Engineer: What is the target?

Analyst: A DUF2188 domain-containing protein from Aeromicrobium, possibly just one domain of it. The site spans strands and adjoining loops, with a mix of charged and aromatic side chains.

Engineer: The target sequence is MHDAVPAPSDEVETYPRHGLWHNRLIASDGGFLGTHTTRDEAVAAGRDEARWRRVPHVVREVDGSTQRRILDDA

The starting nanobody, numbered sequentially along its chain, is QVQLQESGGGLVQPGGSLRLSCSASGSISSMYAVGWYRQALGKQRELVANIYRNGGTYYIDSVKGRFTISRDNAKNMVYLQMNSLKPEDTAVYFCNAEKFRGTSGGDDIDYWGQGTQVTVSS

Folding the sequences together gives this model.
């Protein structure tokens, strides 16, 4: 499972929806990674997911703007 | 395009149970999430429960242990079993399906039902 090489477009997205904050894997086999009541909790969890998966972490803000984090070497 | 139709709402006494159903006009197996939201009078619509295509579920704290979401992909149905109902559960309940468009930063498509009233009163 963890040995798969991520595709170039794969990433973890942290985003707000209807008053909560969520993480999801943007990938062909991707999906739900968790839901949190605060932005800070969601961002921290999303960062950890992105690091161990070796993909970028993108945070979408309430106003629709995005904040992109450069992938670490993990 | 998916159309959603809720049923099963009604008037129930505190402690009672209701089962909400949502019929979809198209496949729900490919939706990123299907779920239930509610809107009480004078309040904003809030998530109640989601079930995701990977099988994960999420419930807000106030309904954990009392409500159970499920789906039947073959019948394109989503269900919300509501037990131990309380007056604060009174709201219009909406079925929702979220279609993932495949790219980050883009808007996913929401499909909404018309809503079904749930009233919990003694």

What evidence do we have?

Analyst: All structures and outcomes here are computed, and none is measured. Each step is compared with the working design, the best so far.

Engineer: What does D108T do in the binder's CDR3?

Analyst: It is predicted to be damaging. Asp108 forms a salt bridge with the target's Arg24, and with threonine the complex cannot be placed reliably. A short, neutral side chain probably cannot replace that charge pairing, so aspartate stays.

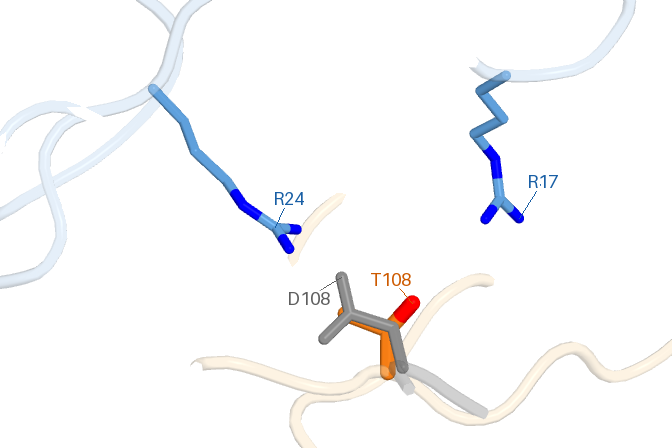
D108T overlaid on the earlier pose near Arg17 and Arg24, with the old side chain gray, the new one orange and target residues blue. In every panel, a dashed line is a polar contact in that particular model; the text goes by what most predictions agree on, which may be fewer bonds.

Engineer: And Y58L/G105I?

Analyst: The pair scores below the starting design and is dropped. In CDR2, Tyr58 rests against the target's Leu20 and Thr35, while the backbone of CDR3's Gly105 hydrogen-bonds to the target's Glu13. The variant has no dependable pose, and either substitution could be responsible.

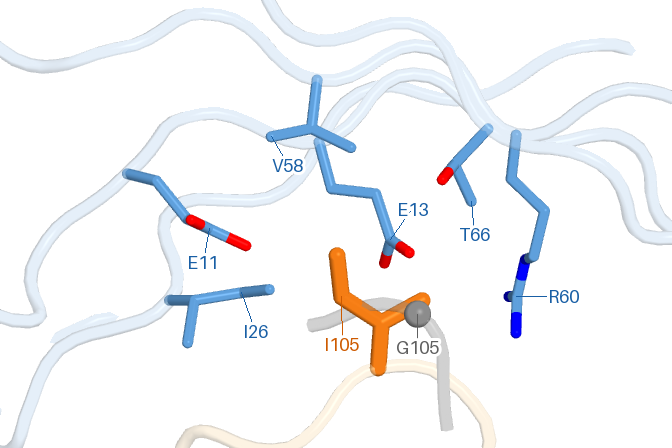
G105I with target residues including Glu11, Glu13 and Arg60.

Engineer: What about F100Y in CDR3?

Analyst: It is expected to enhance affinity greatly, and becomes the working design. Phe100 lies against the target's Arg24 and Ile26. Tyrosine keeps the Arg24 contact, reaches Asp29 and Gly30, and hydrogen-bonds to the Ala27 backbone. Its hydroxyl seems to suit a loop with exposed backbone groups. The binder's Ser104 also gains hydrogen bonds to Glu13, Arg24 and Arg60, although its Arg53 loses one to Gly30.

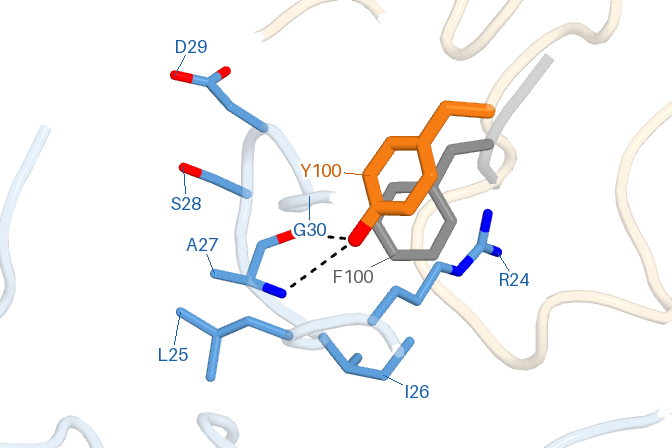
F100Y beside the target stretch from Arg24 to Gly30.

Engineer: How does R53K/T57I fare in CDR2?

Analyst: It is superior by the score, and both substitutions carry forward. Arg53 touches the target's Asp29 and hydrogen-bonds to its backbone, whereas lysine finds no stable partner in this model. Residue 57 only grazes the target's Phe32 either way, and the binder's Ser104 loses its bond to Arg24. These contacts don't explain the gain.

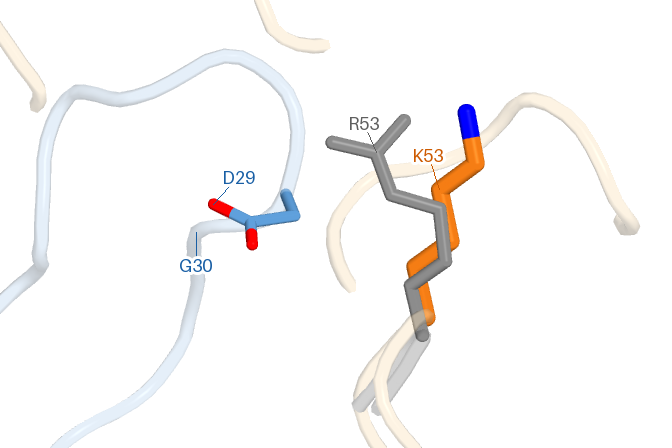
R53K near the target's Asp29 and Gly30.

Engineer: And R101T/G106A in CDR3?

Analyst: This is predicted to be helpful, and joins the working design. Neither residue at 101 holds on to the target. Gly106 only skims the target's Tyr15, Arg17 and Arg60, but alanine nestles against Tyr15 and Arg60 and bonds to Arg17 through its backbone. The binder's Tyr32 also reaches Asp29. The methyl group plausibly fills a small gap and steadies the loop, though its share of the gain isn't isolated.

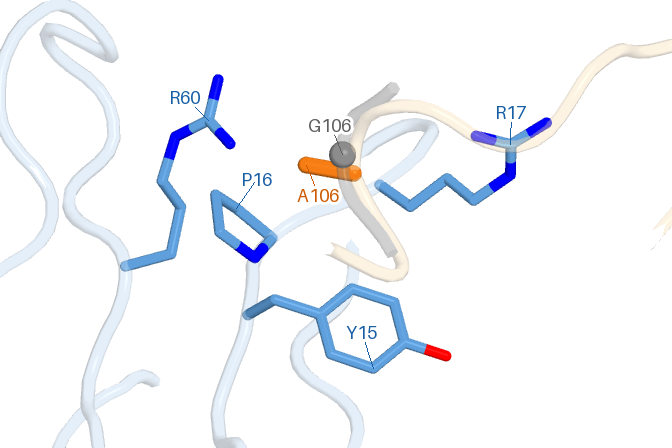
G106A with the target's Tyr15, Pro16, Arg17 and Arg60.

Engineer: What happens with Y58W/G105I?

Analyst: It scores far below the working design and is discarded. Tryptophan preserves Tyr58's contacts with the target's Leu20 and Thr35. Isoleucine leans on Tyr15 and Arg24, but Gly105's backbone bonds to Glu13 and Arg17 disappear, as does the bond from neighbouring Ser104 to Glu13. A branched side chain may distort this turn, though tryptophan could contribute too.

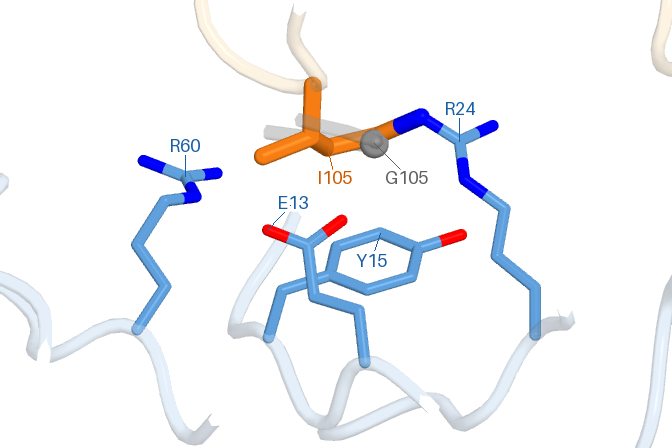
G105I among the target's Glu13, Tyr15, Arg24 and Arg60.

Engineer: What about Y100N/G105N?

Analyst: That is expected to reduce affinity sharply. In the working design, Tyr100 lies against the target's Arg24, Ser28 and Asp29 and bonds to the backbone of Ile26 and Ser28. Asn100 maintains none of this, and Asn105 merely brushes Glu13 and Arg60, without glycine's backbone bonds. The binder's Lys53 also loses a salt bridge that it now makes with Asp29. Polarity alone seems a poor replacement for the ring's reach or glycine's flexibility.

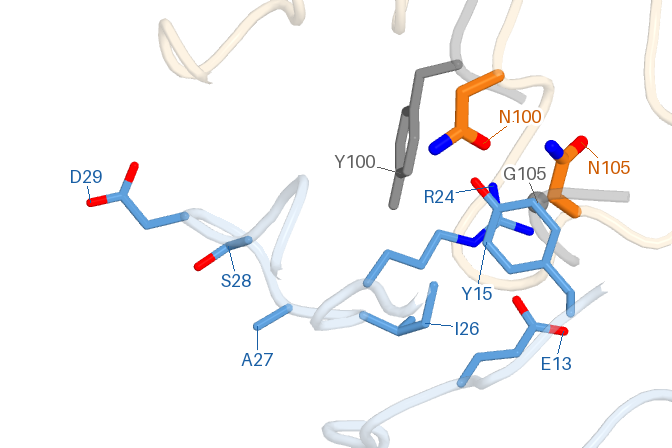
Y100N/G105N with target residues including Glu13, Arg24, Ile26 and Asp29.

Engineer: And Y32N/A106Q?

Analyst: It is predicted to be very harmful, leaving the pose uncertain. CDR1's Tyr32 contacts the target's Arg24, Asp29 and Phe32, a spread that asparagine may be too small to cover. Glutamine may also crowd Ala106's place beside Tyr15 and Arg60.

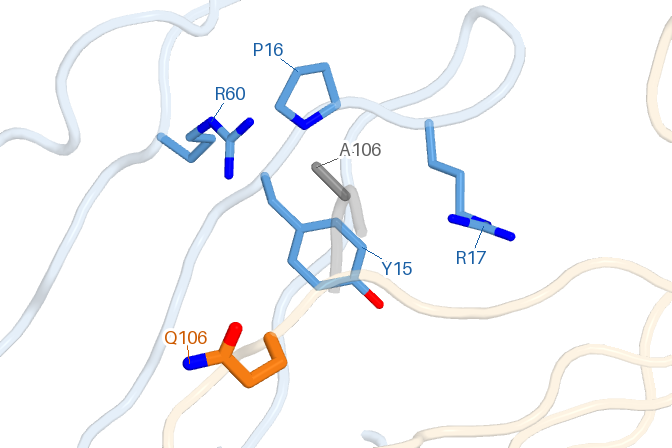
A106Q overlaid on the earlier pose near the target's Tyr15, Arg17 and Arg60.

Engineer: How does Y52D/G105K compare?

Analyst: It is far inferior by the score, with no trustworthy pose. CDR2's Tyr52 sits against the target's Phe32 and hydrogen-bonds to Thr35. Aspartate removes that aromatic surface, while lysine puts a long, charged side chain into the glycine turn. Either could be costly.

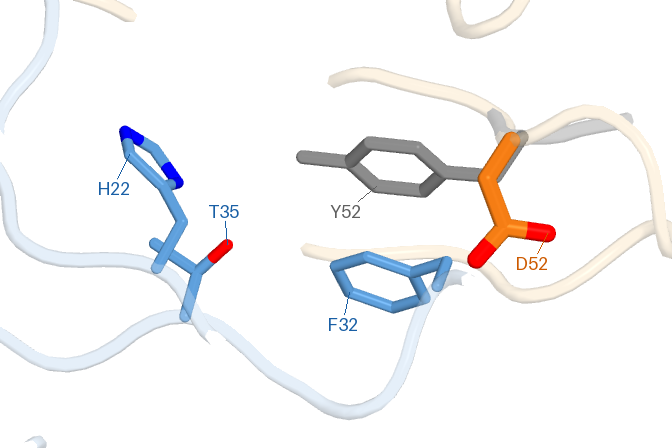
Y52D overlaid on the earlier pose beside the target's His22, Phe32 and Thr35.

Engineer: What of Y32H/Y52E?

Analyst: The combination is predicted to be severely damaging, and no convincing complex emerges. Both binder tyrosines touch the target's Phe32. A smaller ring at one position and a carboxylate at the other probably leave that hydrophobic side chain poorly covered.

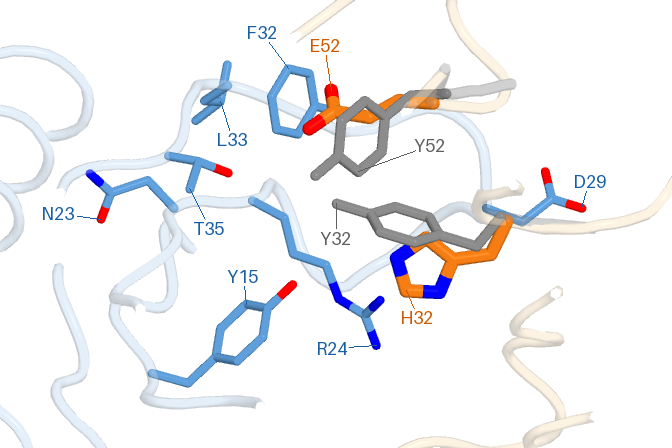
Y32H/Y52E overlaid on the earlier pose with target residues including Arg24, Phe32 and Thr35.

Engineer: And Y32L/S104W?

Analyst: Affinity is expected to fall steeply, and the pose is unresolved. Leucine lacks Tyr32's flat ring, and bulky tryptophan lacks the hydroxyl suited to Ser104's bonds with the target's Glu13 and Arg60. Their effects can't be separated.

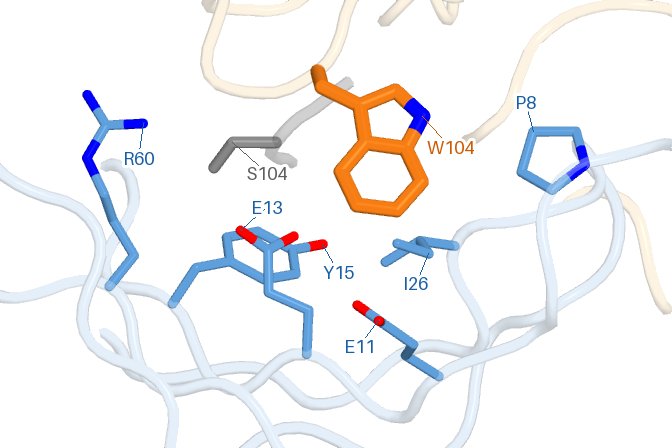
S104W overlaid on the earlier pose with target residues including Glu13, Tyr15 and Arg60.

Engineer: What does Y58L/A106E give?

Analyst: A variant that scores far below the working design and has no settled pose. Leucine may cover the target's Leu20 and Thr35 less well than tyrosine. Glutamate might seem a match for nearby Arg17 and Arg60, but, like glutamine, it may be too large for alanine's spot.

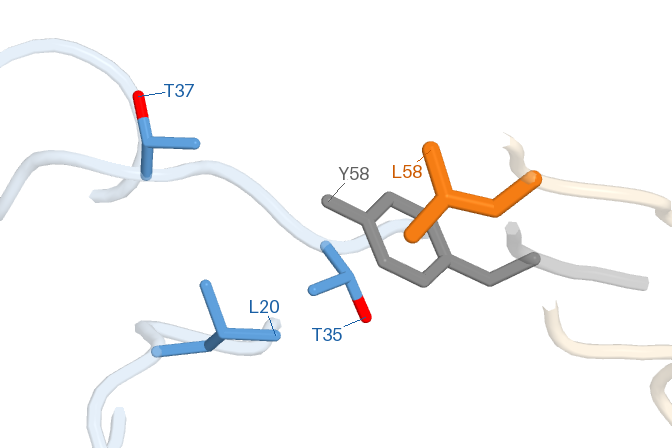
Y58L with the target's Leu20, Thr35 and Thr37.

Engineer: How about D107E in CDR3?

Analyst: It is predicted to be harmful. Asp107 forms a salt bridge with the target's Arg60, which glutamate scarcely reaches. The binder's Tyr32 and Tyr100 also slip away from Asp29. The charge is unchanged, so the extra methylene probably spoils the geometry.

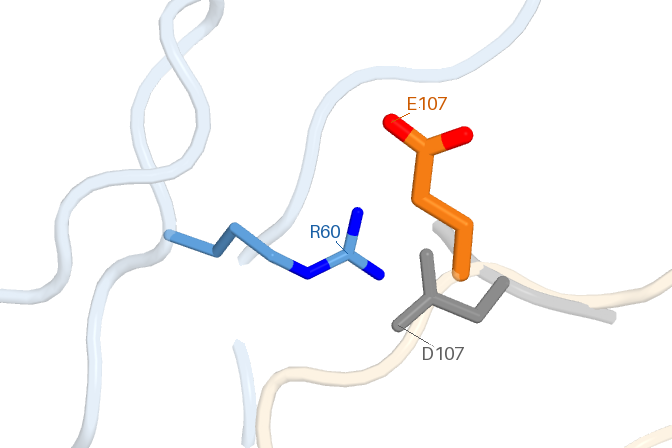
D107E beside the target's Arg60.

Engineer: And G102R/S104T, both in CDR3?

Analyst: The pair is markedly inferior by the score. Gly102 grazes the target's Ile26, and arginine does little more at Ala27 and Ser28. Threonine trades Ser104's bonds to Glu13 and Arg60 for one to Glu11 and contact with Val58. The binder's Tyr32 also leaves Asp29 and Phe32, suggesting that the disturbance spreads beyond CDR3.

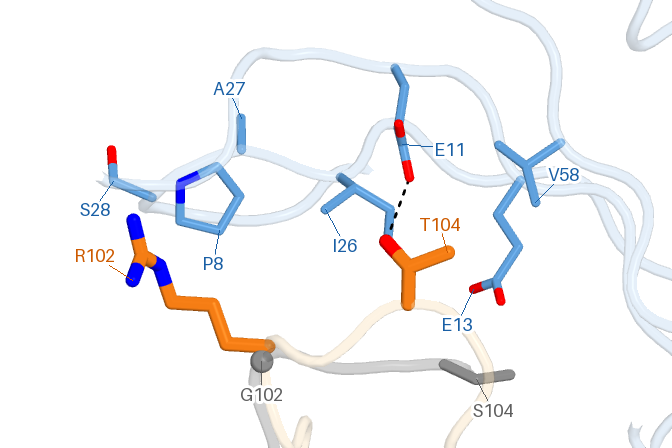
G102R/S104T with target residues including Glu11, Glu13, Ala27 and Val58.

Engineer: What about T103G/S104R?

Analyst: It is expected to reduce affinity. Residue 103 stays at the fringe of the interface either way. Arg104 loses serine's hydrogen bonds and lies against the target's Arg60, where like charges probably repel. Glycine may also loosen the loop.

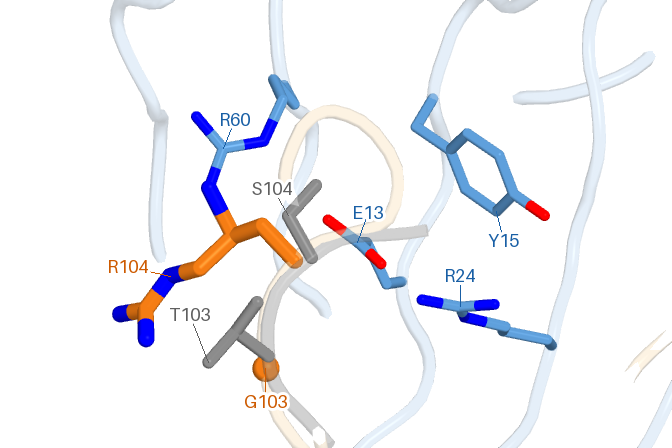
T103G/S104R with the target's Glu13, Tyr15, Arg24 and Arg60.

Engineer: And Y32W/Y58R?

Analyst: That is predicted to be highly damaging, with no reliable pose. Tryptophan may not fit Tyr32's space by the target's Arg24, Asp29 and Phe32, and arginine replaces Tyr58's ring with a charge beside hydrophobic Leu20.

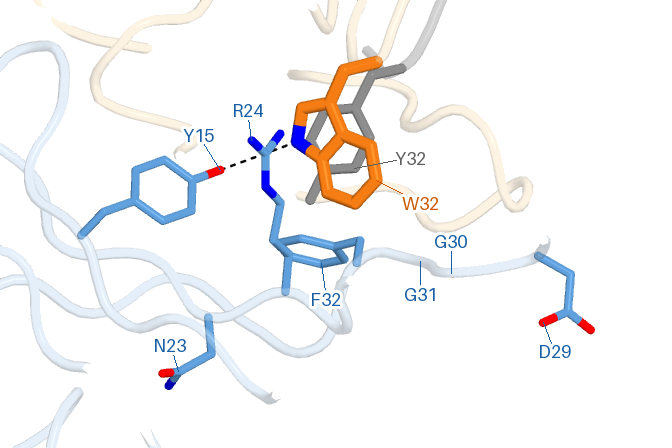
Y32W with target residues including Arg24, Asp29 and Phe32.

Engineer: Which design is best overall?

Analyst: The one carrying R53K/T57I/F100Y/R101T/G106A. It scores far above the start, and its predicted interface is confident. Its sequence is QVQLQESGGGLVQPGGSLRLSCSASGSISSMYAVGWYRQALGKQRELVANIYKNGGIYYIDSVKGRFTISRDNAKNMVYLQMNSLKPEDTAVYFCNAEKYTGTSGADDIDYWGQGTQVTVSS

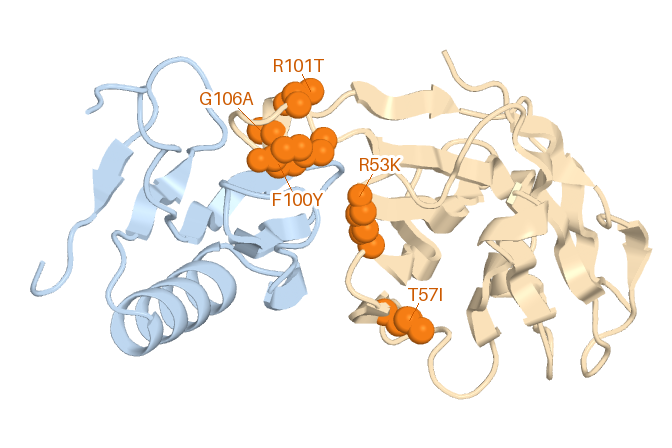
The final complex, with the target pale blue, the binder pale orange and the substituted side chains as orange spheres.

Engineer: What does this target want from a binder?

Analyst: The predictions favor acidic residues facing its arginines: Asp107 for Arg60, Asp108 for Arg24, and Glu98 and Asp110 for Arg17, the latter two untested. Tyr100 supplies a ring and a hydroxyl for the loop following Arg24, and gives the clearest gain from a single substitution.

They also favor small residues in CDR3, with Ser104, Gly105 and Ala106 bonding to the target's Glu13, Arg17 and Arg60. Binder tyrosines at 32 and 52 cover Phe32, and Tyr58 covers Leu20 and Thr35. Those preferences come from paired substitutions, so they are less certain individually.

The models argue against replacing those tyrosines, adding bulk at 104 to 106, placing a positive charge beside Arg60, lengthening Asp107 or neutralizing Asp108.